User: I have two sequences to work from, a target and a designed 80-residue minibinder.
The target, a ferredoxin from Bacillota: MKSLDDLAKIREKAQAMLRLRNAAEDSTRIVVCMGTCGLAAGARETLQAIMEELSKRNRTDVIVTQTDCIGLCVYEPVVDVIVSGQSRVRYGRINAERARQIIDSHIMNGRVIQEWVVPDRNA
The starting binder: DDDDADDYDFFFFLLNFRDKNGDDVDIDLVVIRPKGAGEDDDVYVYVVVERNGKPVEELFEAPYKYAIREAFDIAMRLAQ

Backbone model:
Amino acid sequence: MKSLDDLAKIREKAQAMLRLRNAAEDSTRIVVCMGTCGLAAGARETLQAIMEELSKRNRTDVIVTQTDCIGLCVYEPVVDVIVSGQSRVRYGRINAERARQIIDSHIMNGRVIQEWVVPDRNA
Amino acid sequence: DDDDADDYDFFFFLLNFRDKNGDDVDIDLVVIRPKGAGEDDDVYVYVVVERNGKPVEELFEAPYKYAIREAFDIAMRLAQ
Repeated sequence: MKSLDDLAKIREKAQAMLRLRNAAEDSTRIVVCMGTCGLAAGARETLQAIMEELSKRNRTDVIVTQTDCIGLCVYEPVVDVIVSGQSRVRYGRINAERARQIIDSHIMNGRVIQEWVVPDRNA
Repeated sequence: DDDDADDYDFFFFLLNFRDKNGDDVDIDLVVIRPKGAGEDDDVYVYVVVERNGKPVEELFEAPYKYAIREAFDIAMRLAQ
């Protein structure tokens, strides 16, 4: 696994897979929405927790992305979960511990954690 | 067309943010784990950071249990 040929082959495969993922179709997605300042302070830990939990649970089918603030700063970190073929579920104030619970409950077992869902006021 | 893809699990993490100067920074993190690898086994980590259309990339090995943390650390360093 450590030959120069192996490394070059792995890099090429990763590049190809990234192109496929950037053109993602009907896949399960988790989007962490936060302000630009939040990535350094707390949202990094939320992102890391999501990535670690998905990796531990062997979920290679879930795309994790992060985007800038979407006007819900009071609810940051906001985590959107879009299970393939289902409507978006938006969670608010998700720290690393809550993120791990979302992976366990929602991603692994299909159970939304209603207590953390951002209220749908007029939208 | 590479059959070796069946020997690995690929985990993708795609980040986008604006830095302090208002530039868009795109970060692609890929953890490439041989199937059957345990927490202490090495995995590959591939990081691409793109700022203003200028990509910088790094491919390295790390123990699986540390791979995500090390990927983040490298990505933030490259994004500076």
Where does the binder sit?

Expert: It covers two helices and one strand of the target. Binder strand 1, residues 8 to 18, crosses the target's first helix around Ile10, Lys13, Met17 and Leu18, and pairs backbone to backbone with target strand residues Val64 and Gln66. The binder's helix, from about residue 64 onward, lies against the target's second helix, around Arg44, Gln48, Met51 and Ser55. The surface is thus oily in patches, with positive charges from Lys13, Arg11 and Arg44 between them. Every structure and every ranking discussed here is computed, and none has been measured, so real binding remains unknown.

User: Take the mutant p.Phe11His/p.Phe12Met/p.Arg33Ser first. Two swaps are on strand 1 and one on strand 2. What happens?

Expert: Phe11 packs against the target's Ser55, Asn58, Arg59 and Thr60, and Phe12 against Met17, Leu18 and Arg21. Arg33 hydrogen-bonds to Asn58 and to the backbone of Ser55. The mutant ranks about level with the start, which stays the working design. Met12 keeps all of Phe12's contacts, probably because it is oily too. His11 keeps only Ser55 and Thr60, adding a hydrogen bond to Ser55, while Ser33 loses touch with the target. Together, these changes are predicted to be tolerated.

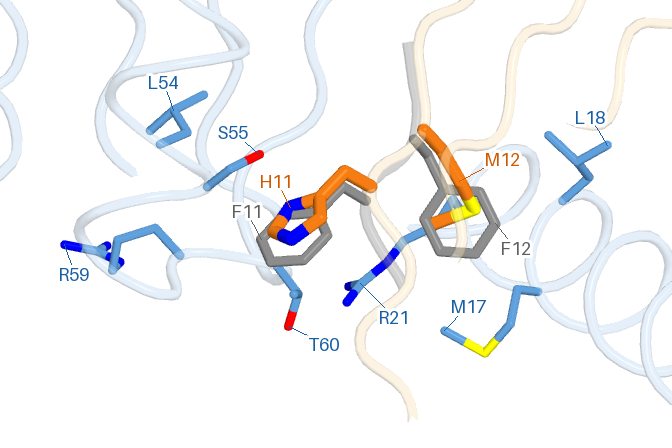
Binder swaps p.Phe11His and p.Phe12Met, old side chains gray and new ones orange, beside the target's Met17, Leu18, Arg21, Ser55 and Thr60 in blue. Dashes in these pictures mark polar contacts in a single prediction; the discussion ignores those that don't recur across predictions.

User: Now a single swap on the binder's helix, p.Phe72Leu. What does Phe72 do there?

Expert: It packs on the target's Arg44, Leu47, Gln48 and Met51. The mutant is more likely to bind, by the model, and becomes the working design, so Leu72 is carried forward. Leu72 still packs on Arg44, Gln48 and Met51 but gives up Leu47. Nearby, the backbone of binder Arg69 gains a hydrogen bond to Arg44. A smaller oily side chain may simply suit this spot better than a bulky ring.

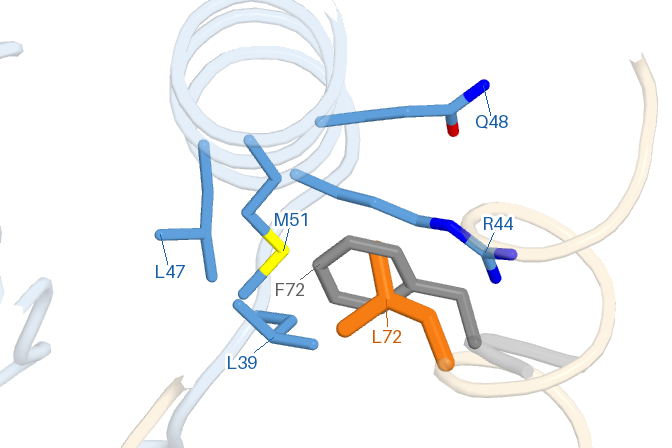
Binder swap p.Phe72Leu beside the target's Arg44, Leu47, Gln48 and Met51.

User: Same position, then: p.Leu72Thr. Does it matter that threonine is smaller and more polar?

Expert: Leu72 is the residue packing on Arg44, Gln48 and Met51. With threonine, the mutant ranks far worse, and Leu72 stays. Thr72 has only slight contact with Gln48 and Met51. The Arg69 backbone bond to Arg44 disappears, as does binder Met76's packing on the target's Leu39. The likely reason is lost oily surface, since this was the only swap.

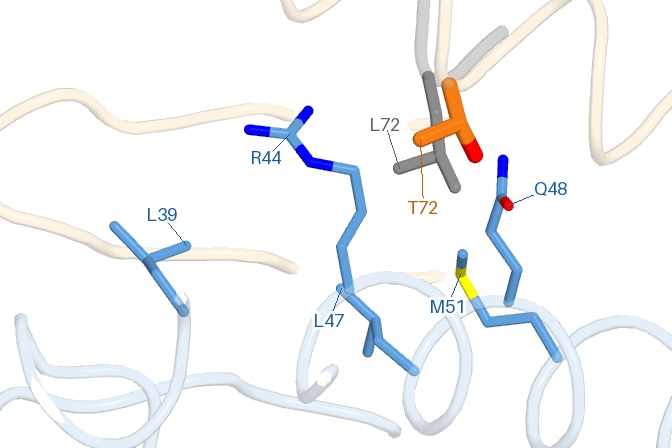
Binder swap p.Leu72Thr beside the target's Arg44, Gln48 and Met51.

User: Back to strand 1 with p.Phe13His/p.Leu15Thr/p.Arg18Ile. What is at stake?

Expert: Phe13 packs on the target's Met51 and Val64, and Leu15 on Leu47 and Met51. Arg18 is only loosely near Asp68. The triple mutant is inferior by the score, so none of it is kept. His13 holds Met51 but loses Val64, and Thr15 exchanges its packing for a hydrogen bond to the backbone of Gln66. Ile18 is as loosely placed as Arg18 was. Two oily residues became more polar over an oily patch, which may be the cause, though the three swaps can't be separated.

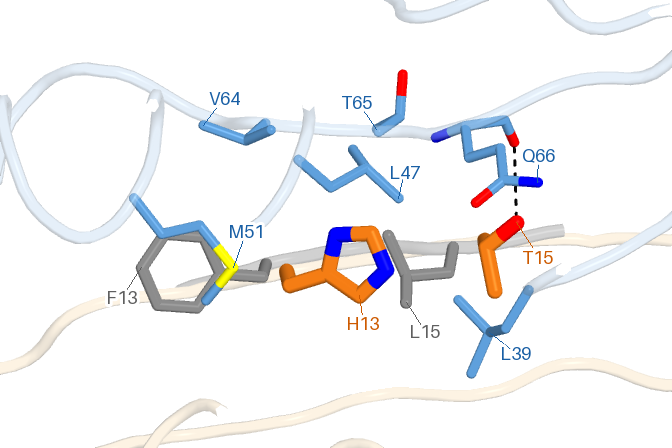
Binder swaps p.Phe13His and p.Leu15Thr beside the target's Leu47, Met51, Val64 and Gln66.

User: Next is p.Phe10Tyr/p.Asn16Lys/p.Glu57Leu, with two swaps on strand 1 and one on strand 4.

Expert: Phe10 packs on the target's Lys13 and Met17. Asn16 pairs with Gln66 through its backbone, and Glu57 forms a salt bridge with Arg11. This mutant ranks worse, and the working design is unchanged. Tyr10 keeps its packing and adds Ala14, and Lys16 keeps the backbone pairing. Leu57, however, has no steady target contact. Losing a negative charge opposite Arg11 is a plausible cost, but the model doesn't test that swap alone.

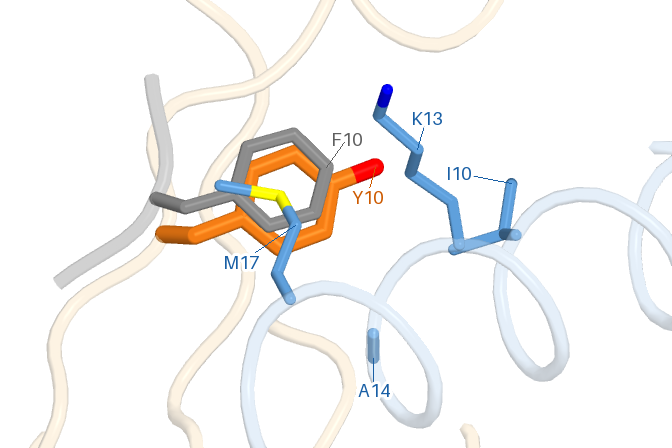
Binder swap p.Phe10Tyr beside the target's Lys13, Ala14 and Met17.

User: What about more aromatic surface on the helix: p.Asp28Glu/p.Ile68Tyr/p.Leu72Tyr? Asp28 is on strand 2, the others on the helix.

Expert: Asp28 packs on the target's Leu18, Ile68 on Met51 and Glu52, and Leu72 on Arg44, Gln48 and Met51. The combination is less likely to bind, by the model, and is dropped. That is despite new hydrogen bonds: Glu28 to Asn22, Tyr68 to Ser55 and Tyr72 to Gln66. Tyr72 does lose Gln48 and Met51, and the Arg69 backbone bond to Arg44 goes too. Bulk at 72 may again be unwelcome, but the three swaps came together.

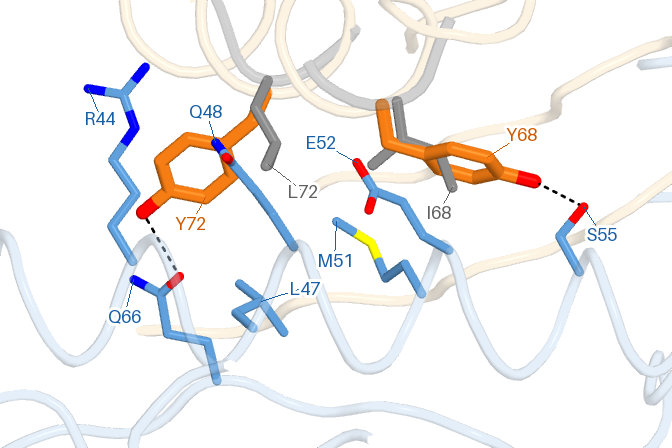
Binder swaps p.Ile68Tyr and p.Leu72Tyr beside the target's Arg44, Met51, Glu52, Ser55 and Gln66.

User: And p.Phe11Thr/p.Ile68Val/p.Arg69Tyr, one swap on strand 1 and two on the helix?

Expert: Phe11 has its broad packing on Ser55, Asn58, Arg59 and Thr60, Ile68 sits on Met51 and Glu52, and Arg69 bonds to Arg44 through its backbone. The mutant is predicted to be strongly damaging, and the working design stands. Val68 keeps both of its contacts and Tyr69 now packs on Arg44, whereas Thr11 hardly reaches Ser55 and Thr60. The lost aromatic surface at 11 is the most visible change, so it is a reasonable suspect, not a proven one.

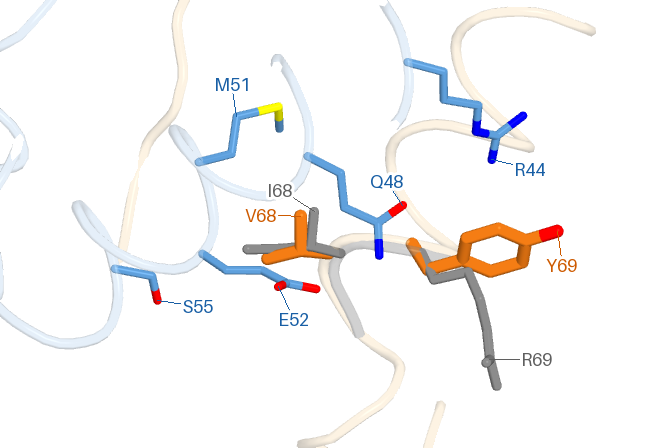
Binder swaps p.Ile68Val and p.Arg69Tyr beside the target's Arg44, Met51 and Glu52.

User: Try p.Asp9Tyr/p.Leu14Glu/p.Arg69Lys. The first two are on strand 1, the third on the helix.

Expert: Asp9 is only loosely near the target's Asn58. Leu14 packs on Ile63 and pairs backbone to backbone with Val64, and Arg69 has its backbone bond to Arg44. This mutant ranks better and becomes the working design, so all three swaps are carried forward. Tyr9 packs on Asn58 and Thr60 and hydrogen-bonds to Asn58. Glu14 forms a salt bridge with the target's Arg29, bonds to Thr65, and pairs with both Val64 and Gln66. Lys69 keeps the backbone bond. A negative charge facing Arg29 and a larger side chain at 9 both make chemical sense, but their shares of the gain are unknown.

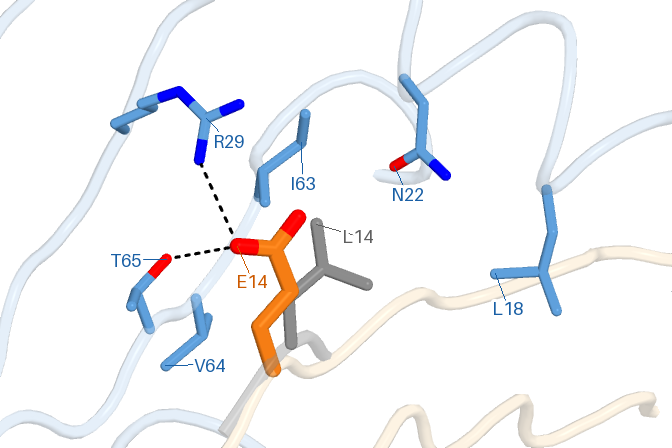
Binder swap p.Leu14Glu beside the target's Arg29, Ile63, Val64 and Thr65.

User: Does position 14 need its charge? Consider p.Glu14Gln/p.Tyr46Phe/p.Tyr64Val, with Tyr46 on strand 3 and Tyr64 at the start of the helix.

Expert: Glu14 has the contacts just described. Tyr46 packs on the target's Arg11, Ala14, Gln15 and Leu18 and hydrogen-bonds to Gln15, while Tyr64 is merely close to Ser55 and Lys56. The mutant is inferior by the score and isn't adopted. Gln14 still bonds to Arg29 and Thr65, but without a salt bridge. Phe46 loses its hydrogen bond and Leu18, and Val64 on the binder loses touch with the target. Removing a charge and a hydroxyl could each contribute, and this mutant can't say which matters.

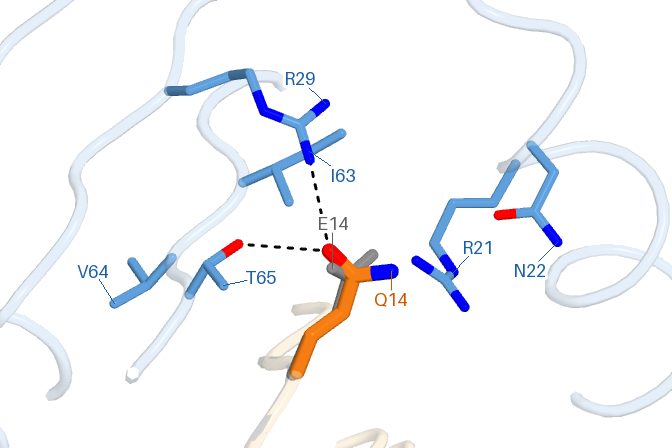
Binder swap p.Glu14Gln beside the target's Arg29, Ile63, Val64 and Thr65.

User: Then p.Phe11Tyr/p.Tyr46Met/p.Tyr64Gln, at strand 1, strand 3 and the helix?

Expert: Phe11 still packs on Ser55, Asn58, Arg59 and Thr60, and Tyr46 and Tyr64 are as before. The result ranks worse, so the working design stays. Tyr11 keeps all of Phe11's packing and adds hydrogen bonds to Asn58 and the backbone of Ser55. Met46 retains only Ala14 and Gln15, and Gln64 remains loosely near Ser55. The lost contacts at 46 fit the result, though they don't prove the cause.

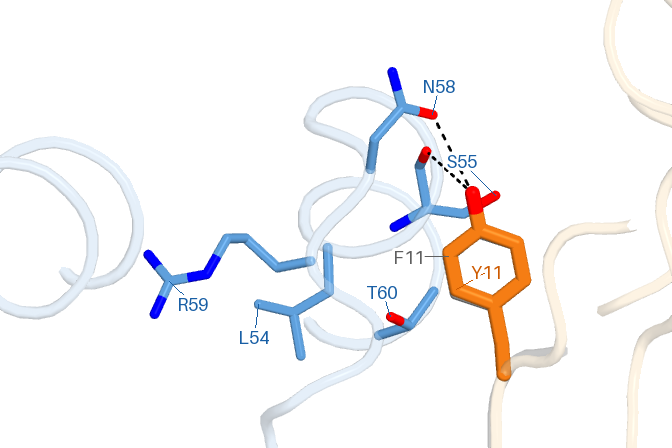
Binder swap p.Phe11Tyr beside the target's Ser55, Asn58, Arg59 and Thr60.

User: Here glutamine returns at 14: p.Ala5Asp/p.Glu14Gln/p.Phe17Val. Ala5 is in the leading loop and Phe17 near the end of strand 1.

Expert: Ala5 packs on the target's Lys13, and Phe17 on Thr36 and Leu39. Glu14 has its salt bridge to Arg29 and its bonds to Thr65 and the strand. The mutant comes out about even with the working design, which is kept. Asp5 gains a salt bridge with Lys13, as opposite charges would suggest. Gln14 loses Arg29 but bonds to Asn22 and Thr65, and Val17 keeps only Thr36. Gains and losses may offset each other here.

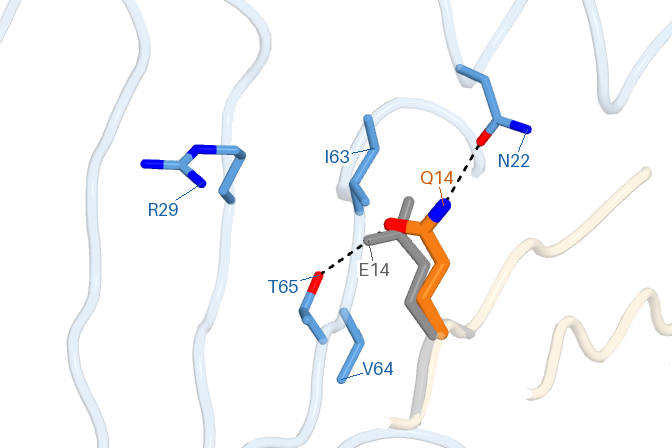
Binder swap p.Glu14Gln beside the target's Asn22, Arg29, Val64 and Thr65.

User: One swap alone now, p.Asn16His on strand 1.

Expert: Asn16 pairs backbone to backbone with the target's Gln66, and its side chain also bonds to that residue's backbone. The swap is predicted to be tolerated, with no real change in rank, and Asn16 stays. His16 keeps the backbone pairing but loses the side-chain bond. The pairing probably matters more than the side chain at this position.

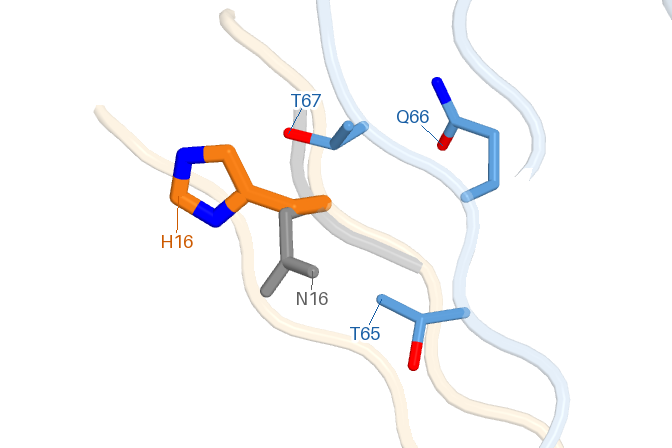
Binder swap p.Asn16His beside the target's Thr65, Gln66 and Thr67.

User: How does p.Phe11Tyr/p.Phe12Thr/p.Glu14Gln fare, all on strand 1?

Expert: Phe11 and Glu14 are as before, and Phe12 packs on the target's Met17, Leu18 and Arg21. The mutant is less likely to bind, by the model, and is set aside. Tyr11 bonds to Asn58 but loses Arg59, Thr12 loses Met17, and Gln14 trades its salt bridge with Arg29 for a bond to Asn22. Thr12 offers less oily surface than phenylalanine, which may hurt, but all three swaps remain candidates.

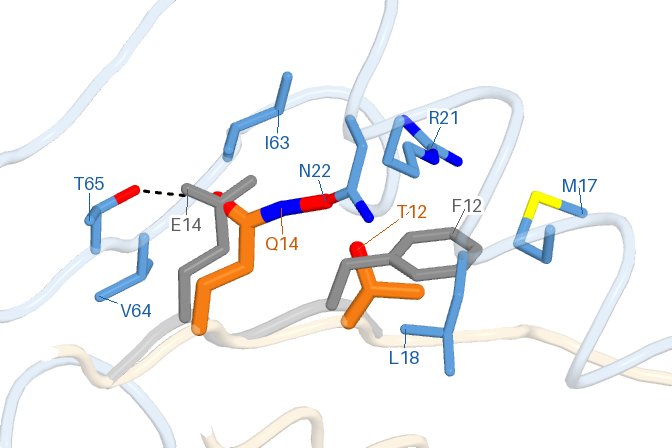
Binder swaps p.Phe12Thr and p.Glu14Gln beside the target's Met17, Leu18, Arg21, Asn22 and Thr65.

User: Does the hydroxyl on Tyr8, at the start of strand 1, earn its place? The swap is p.Tyr8Phe.

Expert: Tyr8 packs on the target's Ile10. Removing the hydroxyl leaves the rank essentially unchanged, and Tyr8 is retained. Phe8 packs on Ile10 just the same, so the ring probably supplies what matters here.

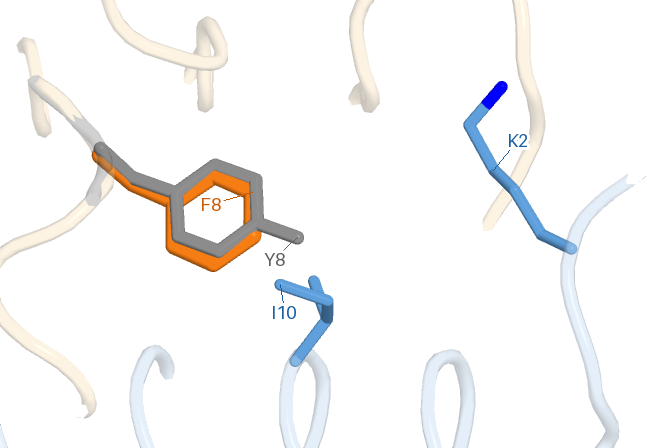
Binder swap p.Tyr8Phe beside the target's Ile10.

User: Position 72 faces Arg44, so would a negative charge pay? That is p.Leu72Glu.

Expert: Leu72 packs on Arg44, Gln48 and Met51. With glutamate the mutant ranks worse, and leucine stays. Glu72 does form a salt bridge with Arg44 and packs on Leu39, but it gives up Gln48 and Met51. The new charge pair apparently doesn't repay the lost oily packing.

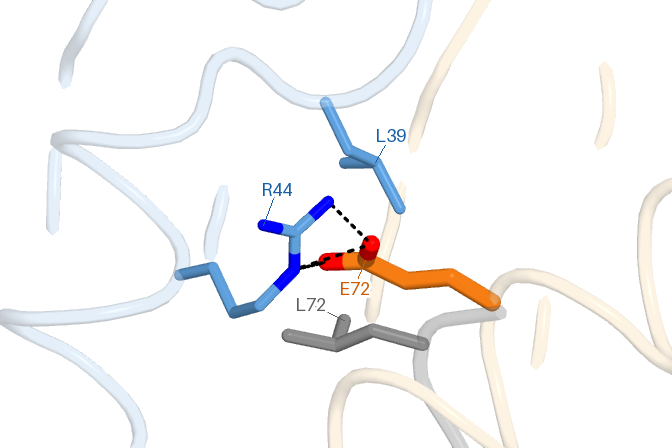
Binder swap p.Leu72Glu, with the old binder laid onto the new pose, beside the target's Leu39 and Arg44.

User: Next, p.Leu29Gln on strand 2. Does Leu29 even reach the target?

Expert: Hardly: it has only marginal contact with Met51. Yet the swap is predicted to be highly damaging, and Leu29 is kept. Gln29 has the same marginal contact, while elsewhere Leu72 loses Arg44 and Asn16 loses its side-chain bond to Gln66. The direct contacts don't explain so large a drop. Perhaps a polar side chain disturbs the binder itself, but that is a guess.

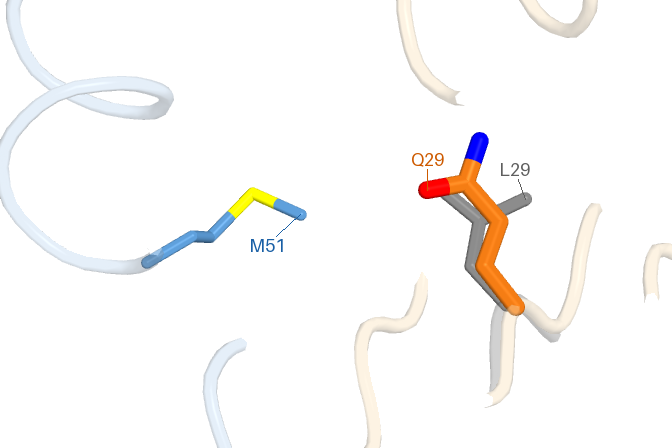
Binder swap p.Leu29Gln beside the target's Met51.

User: And p.Tyr9His/p.Asp28Ile/p.Met76Tyr, on strand 1, strand 2 and the helix?

Expert: Tyr9 packs on Asn58 and Thr60 and bonds to Asn58. Asp28 packs on Leu18, and Met76 on Leu39 and Ala40. This mutant ranks worse, leaving the working design in place. His9 has no steady target contact, and Ile28 still packs on Leu18. Tyr76 moves to Met34 and Arg44 and bonds to Gln66. Losing Tyr9's contacts is one plausible cost among three untested ones.

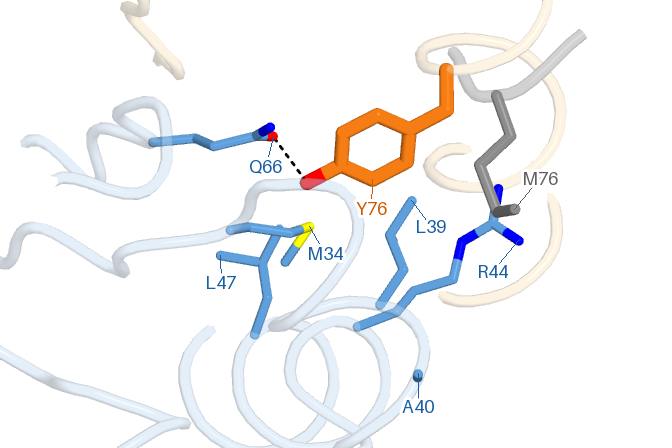
Binder swap p.Met76Tyr beside the target's Met34, Leu39, Ala40, Arg44 and Gln66.

User: Now the front end: p.Asp1Gly/p.Asp2Pro/p.Val48Ile. Two are loop residues and Val48 is on strand 3.

Expert: Neither Asp1 nor Asp2 has a steady target contact, and Val48 only grazes Leu18. The mutant is superior by the score and becomes the working design, carrying all three swaps forward. Pro2 now packs on the target's Asp6 and Ile10, while Gly1 still touches nothing and Ile48 is no closer than Val48. Dropping a negative charge near Asp6 is a plausible help, though the swaps weren't separated.

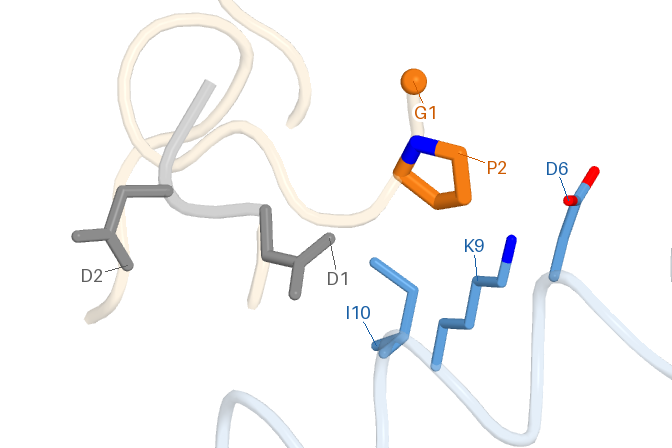
Binder swaps p.Asp1Gly and p.Asp2Pro, with the old binder laid onto the new pose, beside the target's Asp6 and Ile10.

User: What of p.Asp3Phe/p.Ala5Pro/p.Asn16His, two loop swaps and one on strand 1?

Expert: Asp3 and Ala5 are both only loosely near Lys13, and Asn16 bonds to Gln66. The mutant ranks level with the working design, which is unchanged. Phe3 packs on Lys9, Ile10 and Lys13, Pro5 packs on Lys13, and His16 keeps the backbone pairing. Why the added packing brings no gain isn't clear from the contacts.

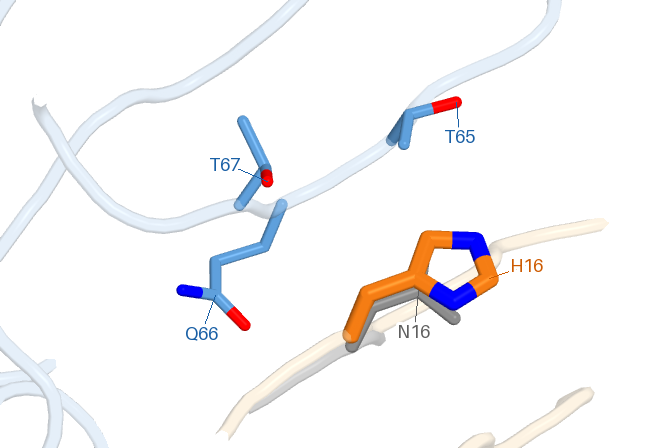
Binder swap p.Asn16His beside the target's Thr65, Gln66 and Thr67.

User: That was the last mutant. Which design stands at the end?

Expert: The one carrying p.Asp1Gly/p.Asp2Pro/p.Asp9Tyr/p.Leu14Glu/p.Val48Ile/p.Arg69Lys/p.Phe72Leu. It ranks far better than the start, and its interface is modelled with confidence. Glu14 still bonds to Thr65 and the strand, although its salt bridge with Arg29 is absent from this final model.
The final binder: GPDDADDYYFFFFELNFRDKNGDDVDIDLVVIRPKGAGEDDDVYVYVIVERNGKPVEELFEAPYKYAIKEALDIAMRLAQ

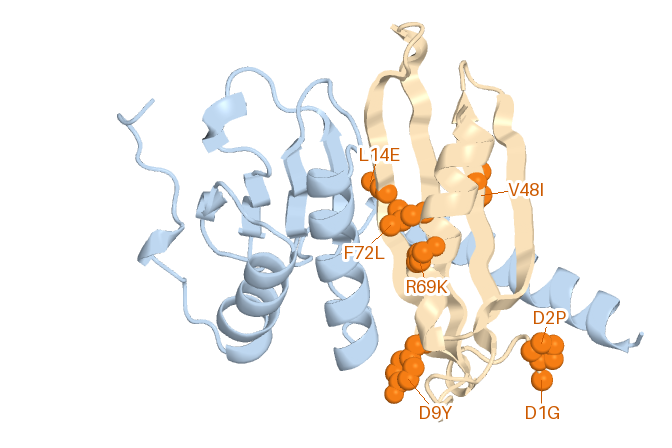
The whole final complex, with the target in pale blue, the binder in pale orange, and the side chains that differ from the start as orange spheres.

User: What does this target want from a binder, then?

Expert: The predictions favor an oily strand 1 and a helix that packs closely without bulk. Position 72 is the best-tested: leucine ranks above phenylalanine, while threonine and glutamate each cost rank on their own, so a medium-sized oily residue is favored against Gln48 and Met51. Phe10 to Phe13 and Leu15 carry much of the packing. Methionine at 12 and histidine at 11 were tolerated together, whereas threonine at 11, 12 or 15 appeared only in mutants that ranked worse, always with other swaps.

Along the target's strand, backbone pairing from positions 14 and 16 is worth keeping. Histidine at 16 is tolerated, so that side chain seems flexible. Glutamate at 14 came in with a gain, but glutamine there gave mixed results in combinations, so the need for charge is unsettled. Tyrosine at 9 is favored for reaching Asn58 and Thr60, again with its share unproven.

Negative residues suit the target's arginines: Glu57 faces Arg11 and Asp73 faces Arg44. A salt bridge shouldn't replace oily packing, though, as position 72 shows. Tyr8 needs its ring more than its hydroxyl. Finally, avoid a polar swap at Leu29, which barely meets the target yet is predicted to matter greatly.